Scientist: What is the target, and where does the binder sit?

Colleague: It is a bacterial GTP-binding protein, or possibly one domain of it. The site is a mostly helical surface and an adjoining loop.

Scientist: The target sequence is MPIENHSLVNELPEYKDQIHELKMNDENFRRLFEEYHFLTHEIENIEKEIVLASTMEEEEFKKRRLHLKDTMFDMLRKAKDSEATA

Our starting design, a 94-residue minibinder, is SLPRGRILLLFTVYAPDGSTLTFSLVQLEDGTFQLRVKQYNDDTEGFDVLVFPQDEIGVEIDADNLDEVEAQLRRNAERNIDAYLERFARLRRQ

Modelled complex:
């Protein structure tokens, strides 16, 4: 089931090329990418009431998702900066 | 199509092929447990799911000691990682 509205590419479109490159070439980034999309999918399932969770549990998932996005953003920024100086 | 349930445990195991497998222990409304295992599928940009009913989980579930249950589930998942990968590969061939 695709995760289109909250995909990392949709949220950081200026890093589309770096997302593709790191997803293919950086195992650590790929793990973060997959965990981000998993949390996005589960948050949607909670909001659709397919998965039962308390408000605190859903907020914990949202905080983890945000932390993953921030971590990946830093990696993408560094990759793009390195391309500009290489 | 999955029955409604509450996630009691959620953890990730990194597979040798570089993919991430996410394990959820879910308690259904009738009080029984399921283990749900998800793998991201780049082709569909979604998740493939394996569902194991309580008698197929291979670990006794003590809801009063979830830390130990998670440790046992994680060890079992790591021990059987190739079997999970083969099951996901079989799903994709259908």
């Amino acid at each position: 089931m695709p995760i289109e509205n909250h995909s990392l590419v949709n949220e950081l479109p200026e890093y589309k090329d770096q997302i593709h490159e790191l997803k293919m070439n950086d195992e650590n980034f790929r793990r973060l990418f997959e965990e981000y999309h998993f949390l996005t999918h589960e948050i949607e399932n909670i909001e659709k009431e397919i998965v039962l969770a308390s408000t605190m549990e859903e907020e914990e998932f949202k905080k983890r998702r945000l932390h993953l996005k921030d971590t990946m953003f830093d990696m993408l920024r560094k990759a793009k900066d390195s391309e500009a100086t290489a | 199509s999955l029955p409604r349930g509450r996630i009691l445990l959620l953890f990730t195991v990194y597979a040798p092929d570089g993919s991430t497998l996410t394990f959820s222990l879910v308690q259904l409304e009738d009080g029984t447990f399921q283990l749900r295992v998800k793998q991201y599928n780049d082709d569909t940009e979604g998740f493939d799911v394996l569902v194991f009913p309580q008698d197929e989980i291979g670990v006794e579930i003590d809801a009063d000691n979830l830390d130990e249950v998670e440790a046992q589930l994680r060890r079992n998942a790591e021990r059987n990682i190739d079997a999970y990968l083969e099951r996901f590969a079989r799903l994709r061939r259908q």

How should I read the outcomes?

Colleague: All structures and outcomes here are computed, and none has been tested experimentally. Each mutant is a change to the binder, made on the running best and compared with it.

Scientist: What does Tyr40Met do?

Colleague: It ranks far lower. Tyr40, on the binder's third strand, rests against the target's Phe33 and Glu34, and with methionine no reliable complex is predicted. A flexible chain probably cannot replace the broad, rigid ring.

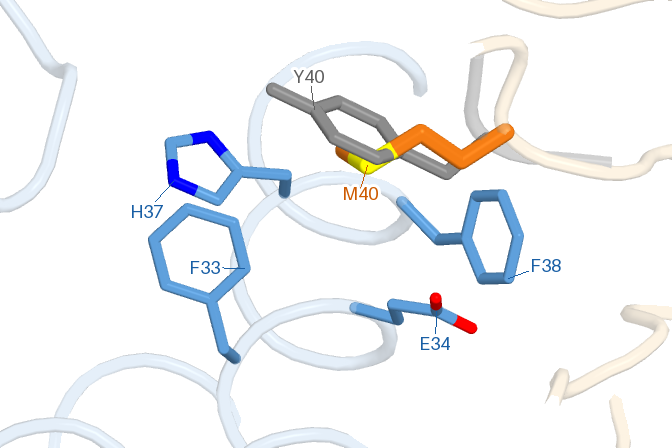
Tyr40Met near target Phe33, Glu34, His37 and Phe38, with the old side chain gray, the new one orange and target residues blue. Only one of the repeated predictions is pictured each time, with dashes for its possible hydrogen bonds; some don't hold up in repeat predictions, and the text doesn't count them.

Scientist: And Glu45Trp?

Colleague: Computed binding drops sharply. Glu45, on the fourth strand, forms a backbone hydrogen bond with target Ile3, while the mutant has no dependable placement. Tryptophan keeps the same backbone groups, so its bulk or the lost charge may be responsible.

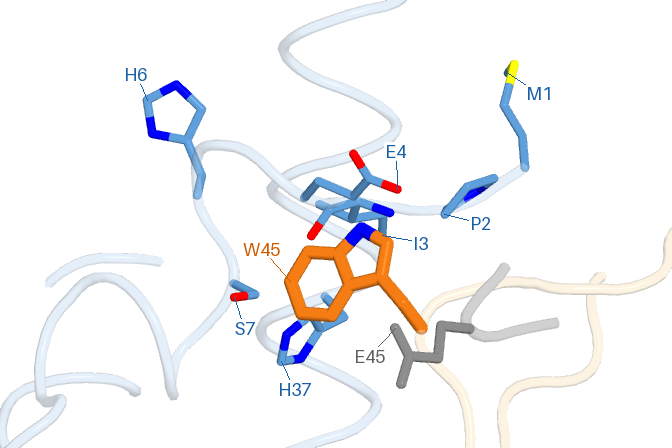
Glu45Trp laid onto the earlier pose, near target residues including Ile3 and His37.

Scientist: What about Asp42Leu?

Colleague: It is predicted to be neutral. This loop aspartate forms a salt bridge with target Lys23, whereas leucine only grazes that lysine and nearby residues. Binder Ile7 gains a backbone hydrogen bond with target Leu52. The salt bridge seems replaceable.

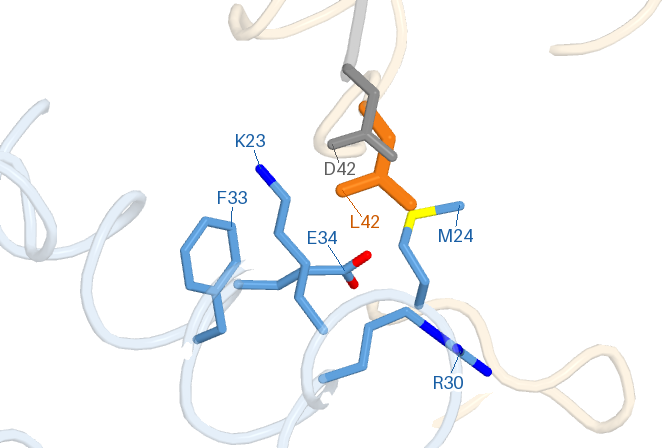
Asp42Leu with target Lys23, Met24, Arg30, Phe33 and Glu34.

Scientist: How does Leu10Phe fare?

Colleague: It ranks about the same. Leu10, on the first strand, lies against the target's Phe38 and Phe61. Phenylalanine keeps both and reaches Leu39 and Arg64, while binder Ile7 meets target Glu42. Either hydrophobic side chain apparently suits this patch.

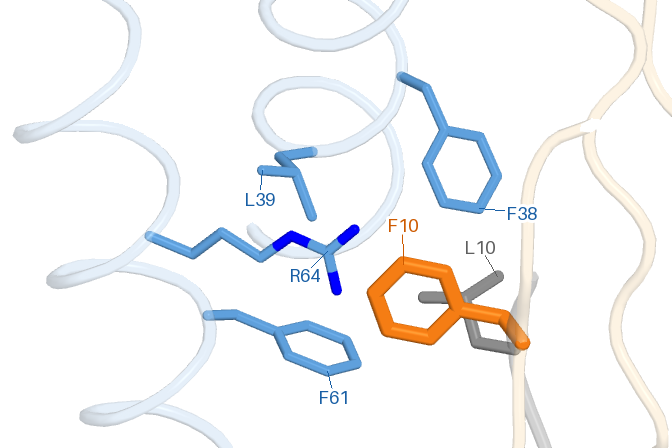
Leu10Phe with target Phe38, Leu39, Phe61 and Arg64.

Scientist: What happens with Lys38Arg?

Colleague: The modelled interaction gets weaker. Lys38, on the third strand, leans on target Phe38 and forms a salt bridge with target Glu42. Arginine does both too, so the contacts don't explain the decline.

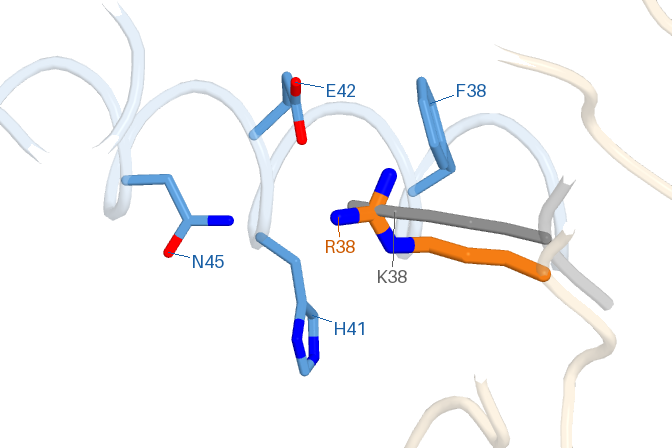
Lys38Arg with target Phe38, His41, Glu42 and Asn45.

Scientist: And Lys38Ala?

Colleague: It also ranks lower. Alanine loses the salt bridge and hardly reaches target Phe38. Together, the two mutants suggest that both lysine's charge and its particular shape matter.

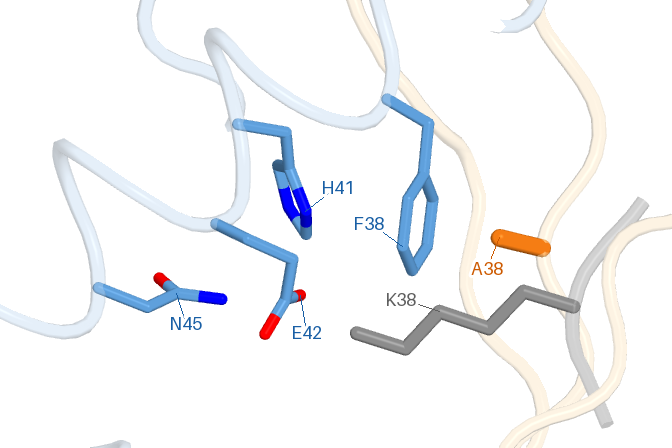
Lys38Ala with target Phe38, His41, Glu42 and Asn45.

Scientist: What does Phe47Gln do?

Colleague: It is predicted to be strongly deleterious. Phe47, on the fourth strand, nestles against the target's Ile3, His37, Phe38 and His41. Glutamine leaves the binding mode unresolved, plausibly because a polar amide is a poor partner for that ring-rich surface.

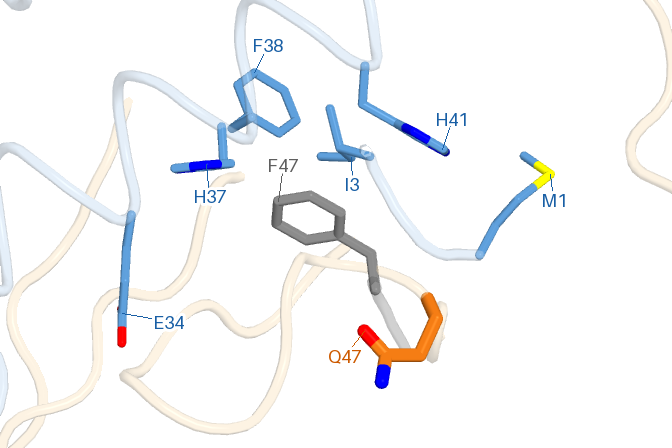
Phe47Gln laid onto the earlier pose, near target Ile3, His37, Phe38 and His41.

Scientist: How about Phe47His?

Colleague: Computed binding falls steeply, and no trustworthy complex emerges to replace phenylalanine's packing. Histidine is aromatic but smaller and more polar, so a ring alone seems insufficient.

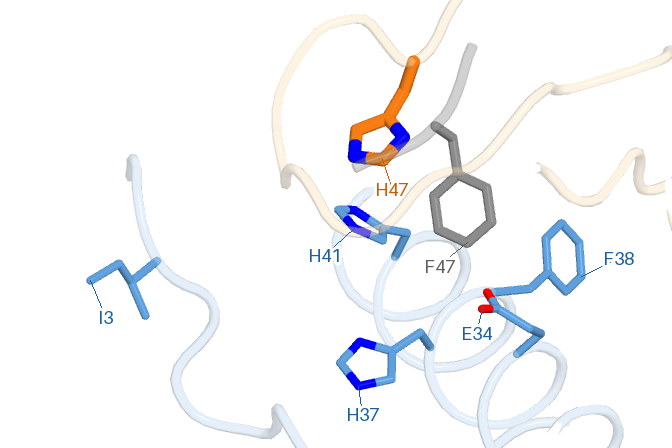
Phe47His with target Ile3, His37, Phe38 and His41.

Scientist: What comes of Asp42Ser?

Colleague: The mutant ranks lower. Serine gives up the bridge to target Lys23 and makes no lasting contact. Elsewhere, binder Arg6 loses its salt bridge with target Glu57, though Ile7 gains the backbone bond to target Leu52. Since leucine is tolerated, serine's small size may matter more than the missing charge.

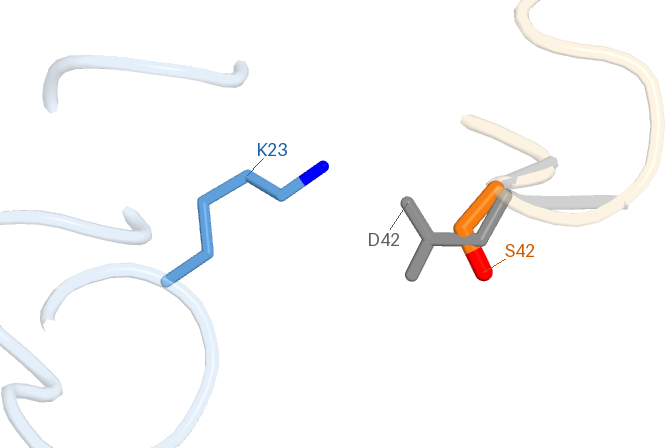
Asp42Ser with target Lys23.

Scientist: And Thr44Trp?

Colleague: The modelled interaction gets much weaker. Thr44 sits in a loop and only brushes target Pro2, yet tryptophan leaves no credible docking arrangement. So large a ring system may crowd the interface or distort the loop.

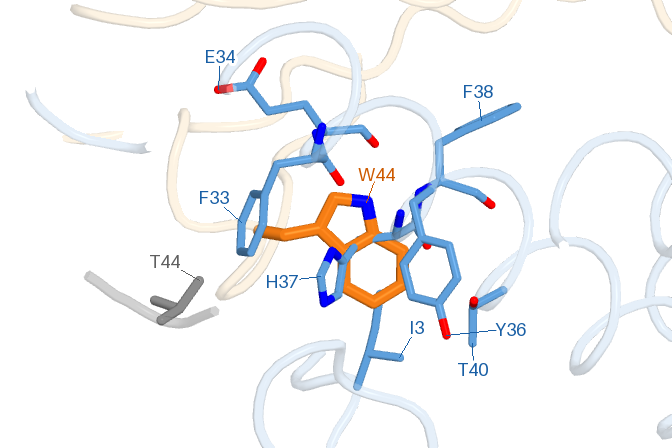
Thr44Trp laid onto the earlier pose, near target residues including Phe33, Tyr36 and His37.

Scientist: What about Thr44Glu?

Colleague: Computed binding is essentially unchanged. Glutamate skims target Pro2 as threonine does. Binder Asp42 gains packing against target Lys23, and Phe47 a backbone hydrogen bond with target Met1. The position appears to accept a flexible, polar side chain.

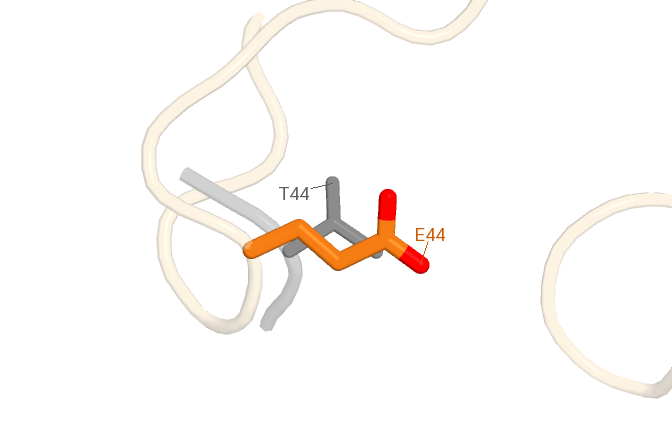
Thr44Glu, with no target residue close enough to be drawn.

Scientist: How does Ser19Gly fare?

Colleague: It ranks higher and becomes the running best. Ser19, on the second strand, has only glancing contact with target Glu34, and glycine is similarly marginal to Arg30 and Glu34. The binder's neighbouring Thr20, however, now lies against target Arg31. Glycine's backbone freedom may let the strand settle closer.

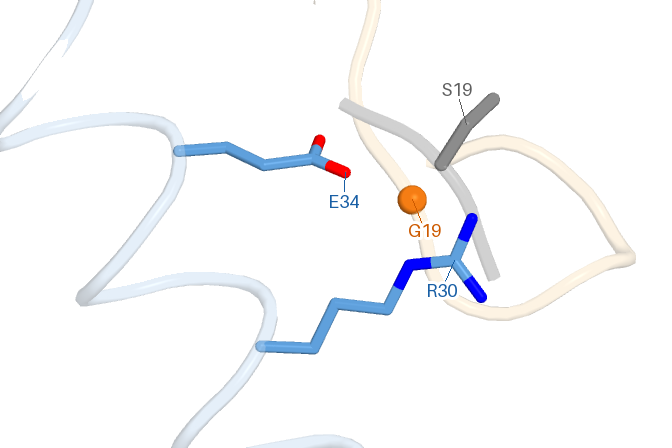
Ser19Gly with target Arg30 and Glu34.

Scientist: What does Arg6Lys do on that background?

Colleague: It is predicted to be neutral. Arg6, on the first strand, lies along target Leu52 and forms the salt bridge with Glu57, while lysine scarcely meets either. Those contacts seem dispensable, at least with the positive charge retained.

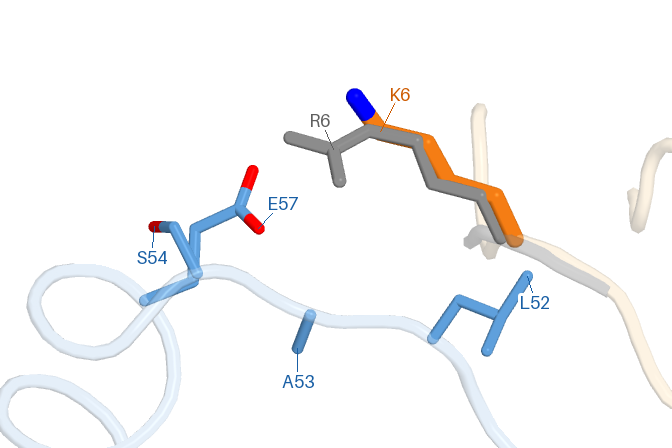
Arg6Lys with target Leu52, Ala53, Ser54 and Glu57.

Scientist: And Tyr40Ile?

Colleague: Computed binding goes down a long way. In the running best, Tyr40 covers the target's Phe33, Glu34 and His37, and with isoleucine the complex cannot be placed with confidence. Taken with methionine, this suggests that hydrophobicity alone cannot stand in for tyrosine.

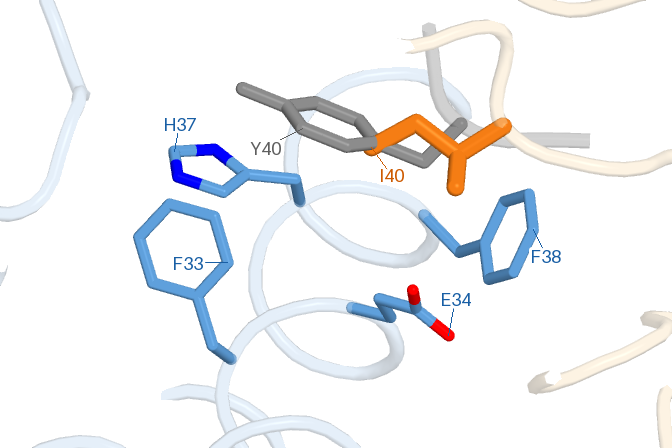
Tyr40Ile with target Phe33, Glu34, His37 and Phe38.

Scientist: What about Phe47His, now with Gly19 present?

Colleague: Again it ranks far lower. Phenylalanine here contacts the target's His37, Phe38 and His41, and histidine gives no convincing complex. The preference for a nonpolar ring appears to hold on both backgrounds.

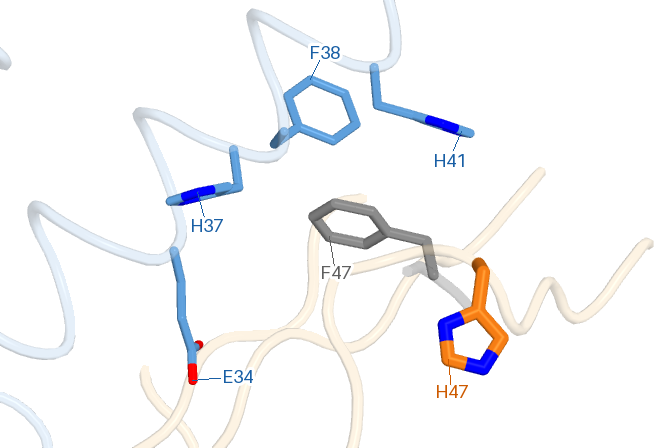
Phe47His laid onto the earlier pose, near target Glu34, His37, Phe38 and His41.

Scientist: What happens with Pro3Glu?

Colleague: It is predicted to be beneficial, and joins Gly19 in the running best. Proline and glutamate both merely brush target Ile50 from the binder's N-terminal loop, so the contacts offer no explanation. Added flexibility or the new charge could contribute.

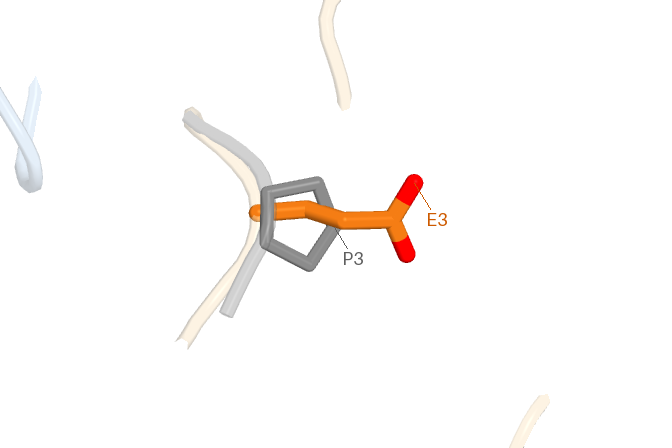
Pro3Glu, with no target residue close enough to be drawn.

Scientist: How about Glu29Phe?

Colleague: Computed binding goes down. This loop glutamate hardly touches target Leu52, whereas phenylalanine packs against it. Binder Ile7 gains its backbone bond to Leu52 and Asp42 packs against target Lys23, but Gly5 loses a backbone bond to target Ile50. The ring may disturb how the first strand pairs with the target's loop.

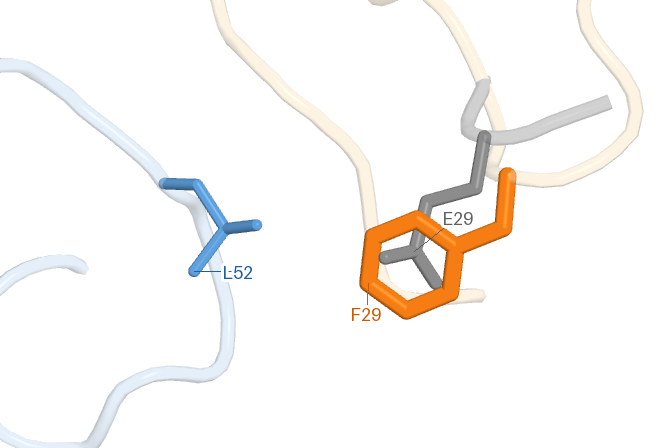
Glu29Phe with target Leu52.

Scientist: And Arg4Tyr?

Colleague: It is predicted to be highly deleterious. Arg4, in the N-terminal loop, donates a hydrogen bond to the backbone of target Glu49 and rests on Leu52. Tyrosine spreads over the target from Glu49 to Leu52 but loses that bond. Binder Ile7 again gains its bond to Leu52, and Gly5 loses its bond to Ile50. Broader packing seemingly cannot make up for the lost hydrogen bonds and charge.

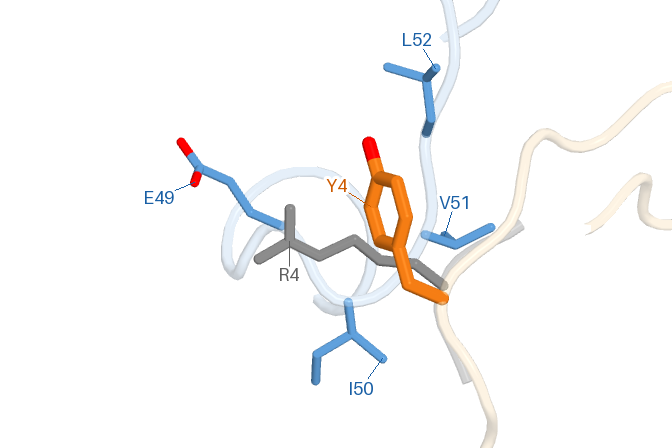
Arg4Tyr with target Glu49, Ile50, Val51 and Leu52.

Scientist: What does Thr22Phe do?

Colleague: The modelled interaction gets stronger, and the mutation is kept. Thr22, on the second strand, packs against target Phe38, and phenylalanine extends that contact to Glu34 and Glu35. Binder Asp42 gains a salt bridge with target Arg30, while Asp17 loses its backbone hydrogen bond to Arg30 and Thr20 its packing on target Arg31. The larger ring probably covers the helix face more fully.

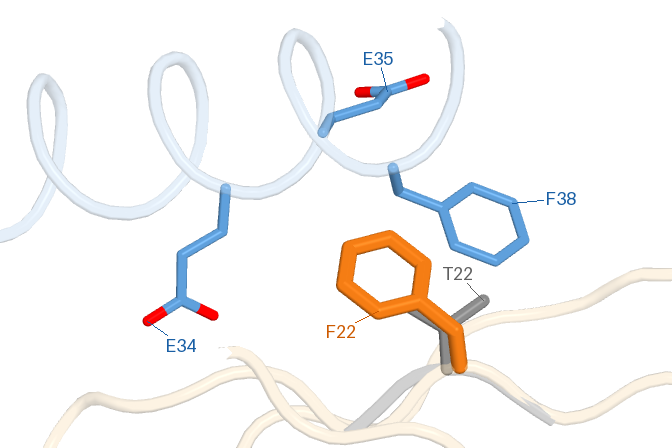
Thr22Phe with target Glu34, Glu35 and Phe38.

Scientist: Which design is best overall?

Colleague: The one combining Pro3Glu, Ser19Gly and Thr22Phe. It ranks far higher than the start, and its interface is predicted with confidence.

Its sequence is SLERGRILLLFTVYAPDGGTLFFSLVQLEDGTFQLRVKQYNDDTEGFDVLVFPQDEIGVEIDADNLDEVEAQLRRNAERNIDAYLERFARLRRQ

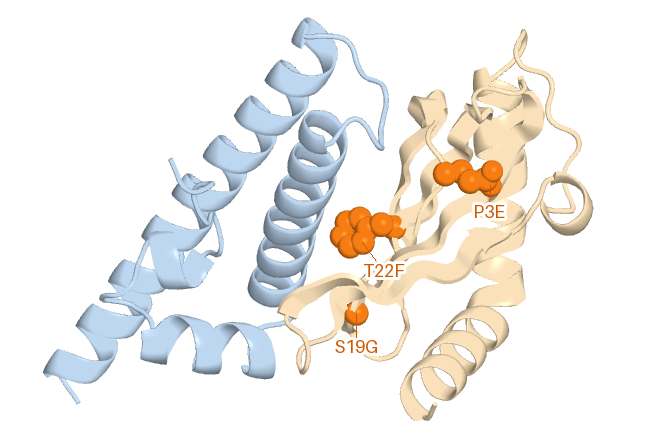
The final complex, with the target pale blue, the binder pale orange and the side chains that differ from the start as orange spheres.

Scientist: So what does this target want from a binder?

Colleague: The predictions favor aromatic cover for the target helix carrying Phe33, His37, Phe38 and His41, supplied by the binder's Tyr40, Phe47 and Phe22. Leucine or phenylalanine serves at binder position 10, and lysine is preferred at 38, opposite target Glu42.

Along the target's loop from Glu49 to Leu52, they favor keeping the hydrogen bonds made by the binder's Arg4 and the backbone of Gly5. At the binder's margins, they prefer Gly19 and Glu3, though the reasons are less certain.

They argue against methionine or isoleucine at binder position 40, polar replacements at 47, serine at 42, tryptophan at 44 or 45, and the aromatic rings tried at 4 and 29. Extra packing alone does not guarantee stronger predicted binding, especially where hydrogen bonds to the target's loop are lost.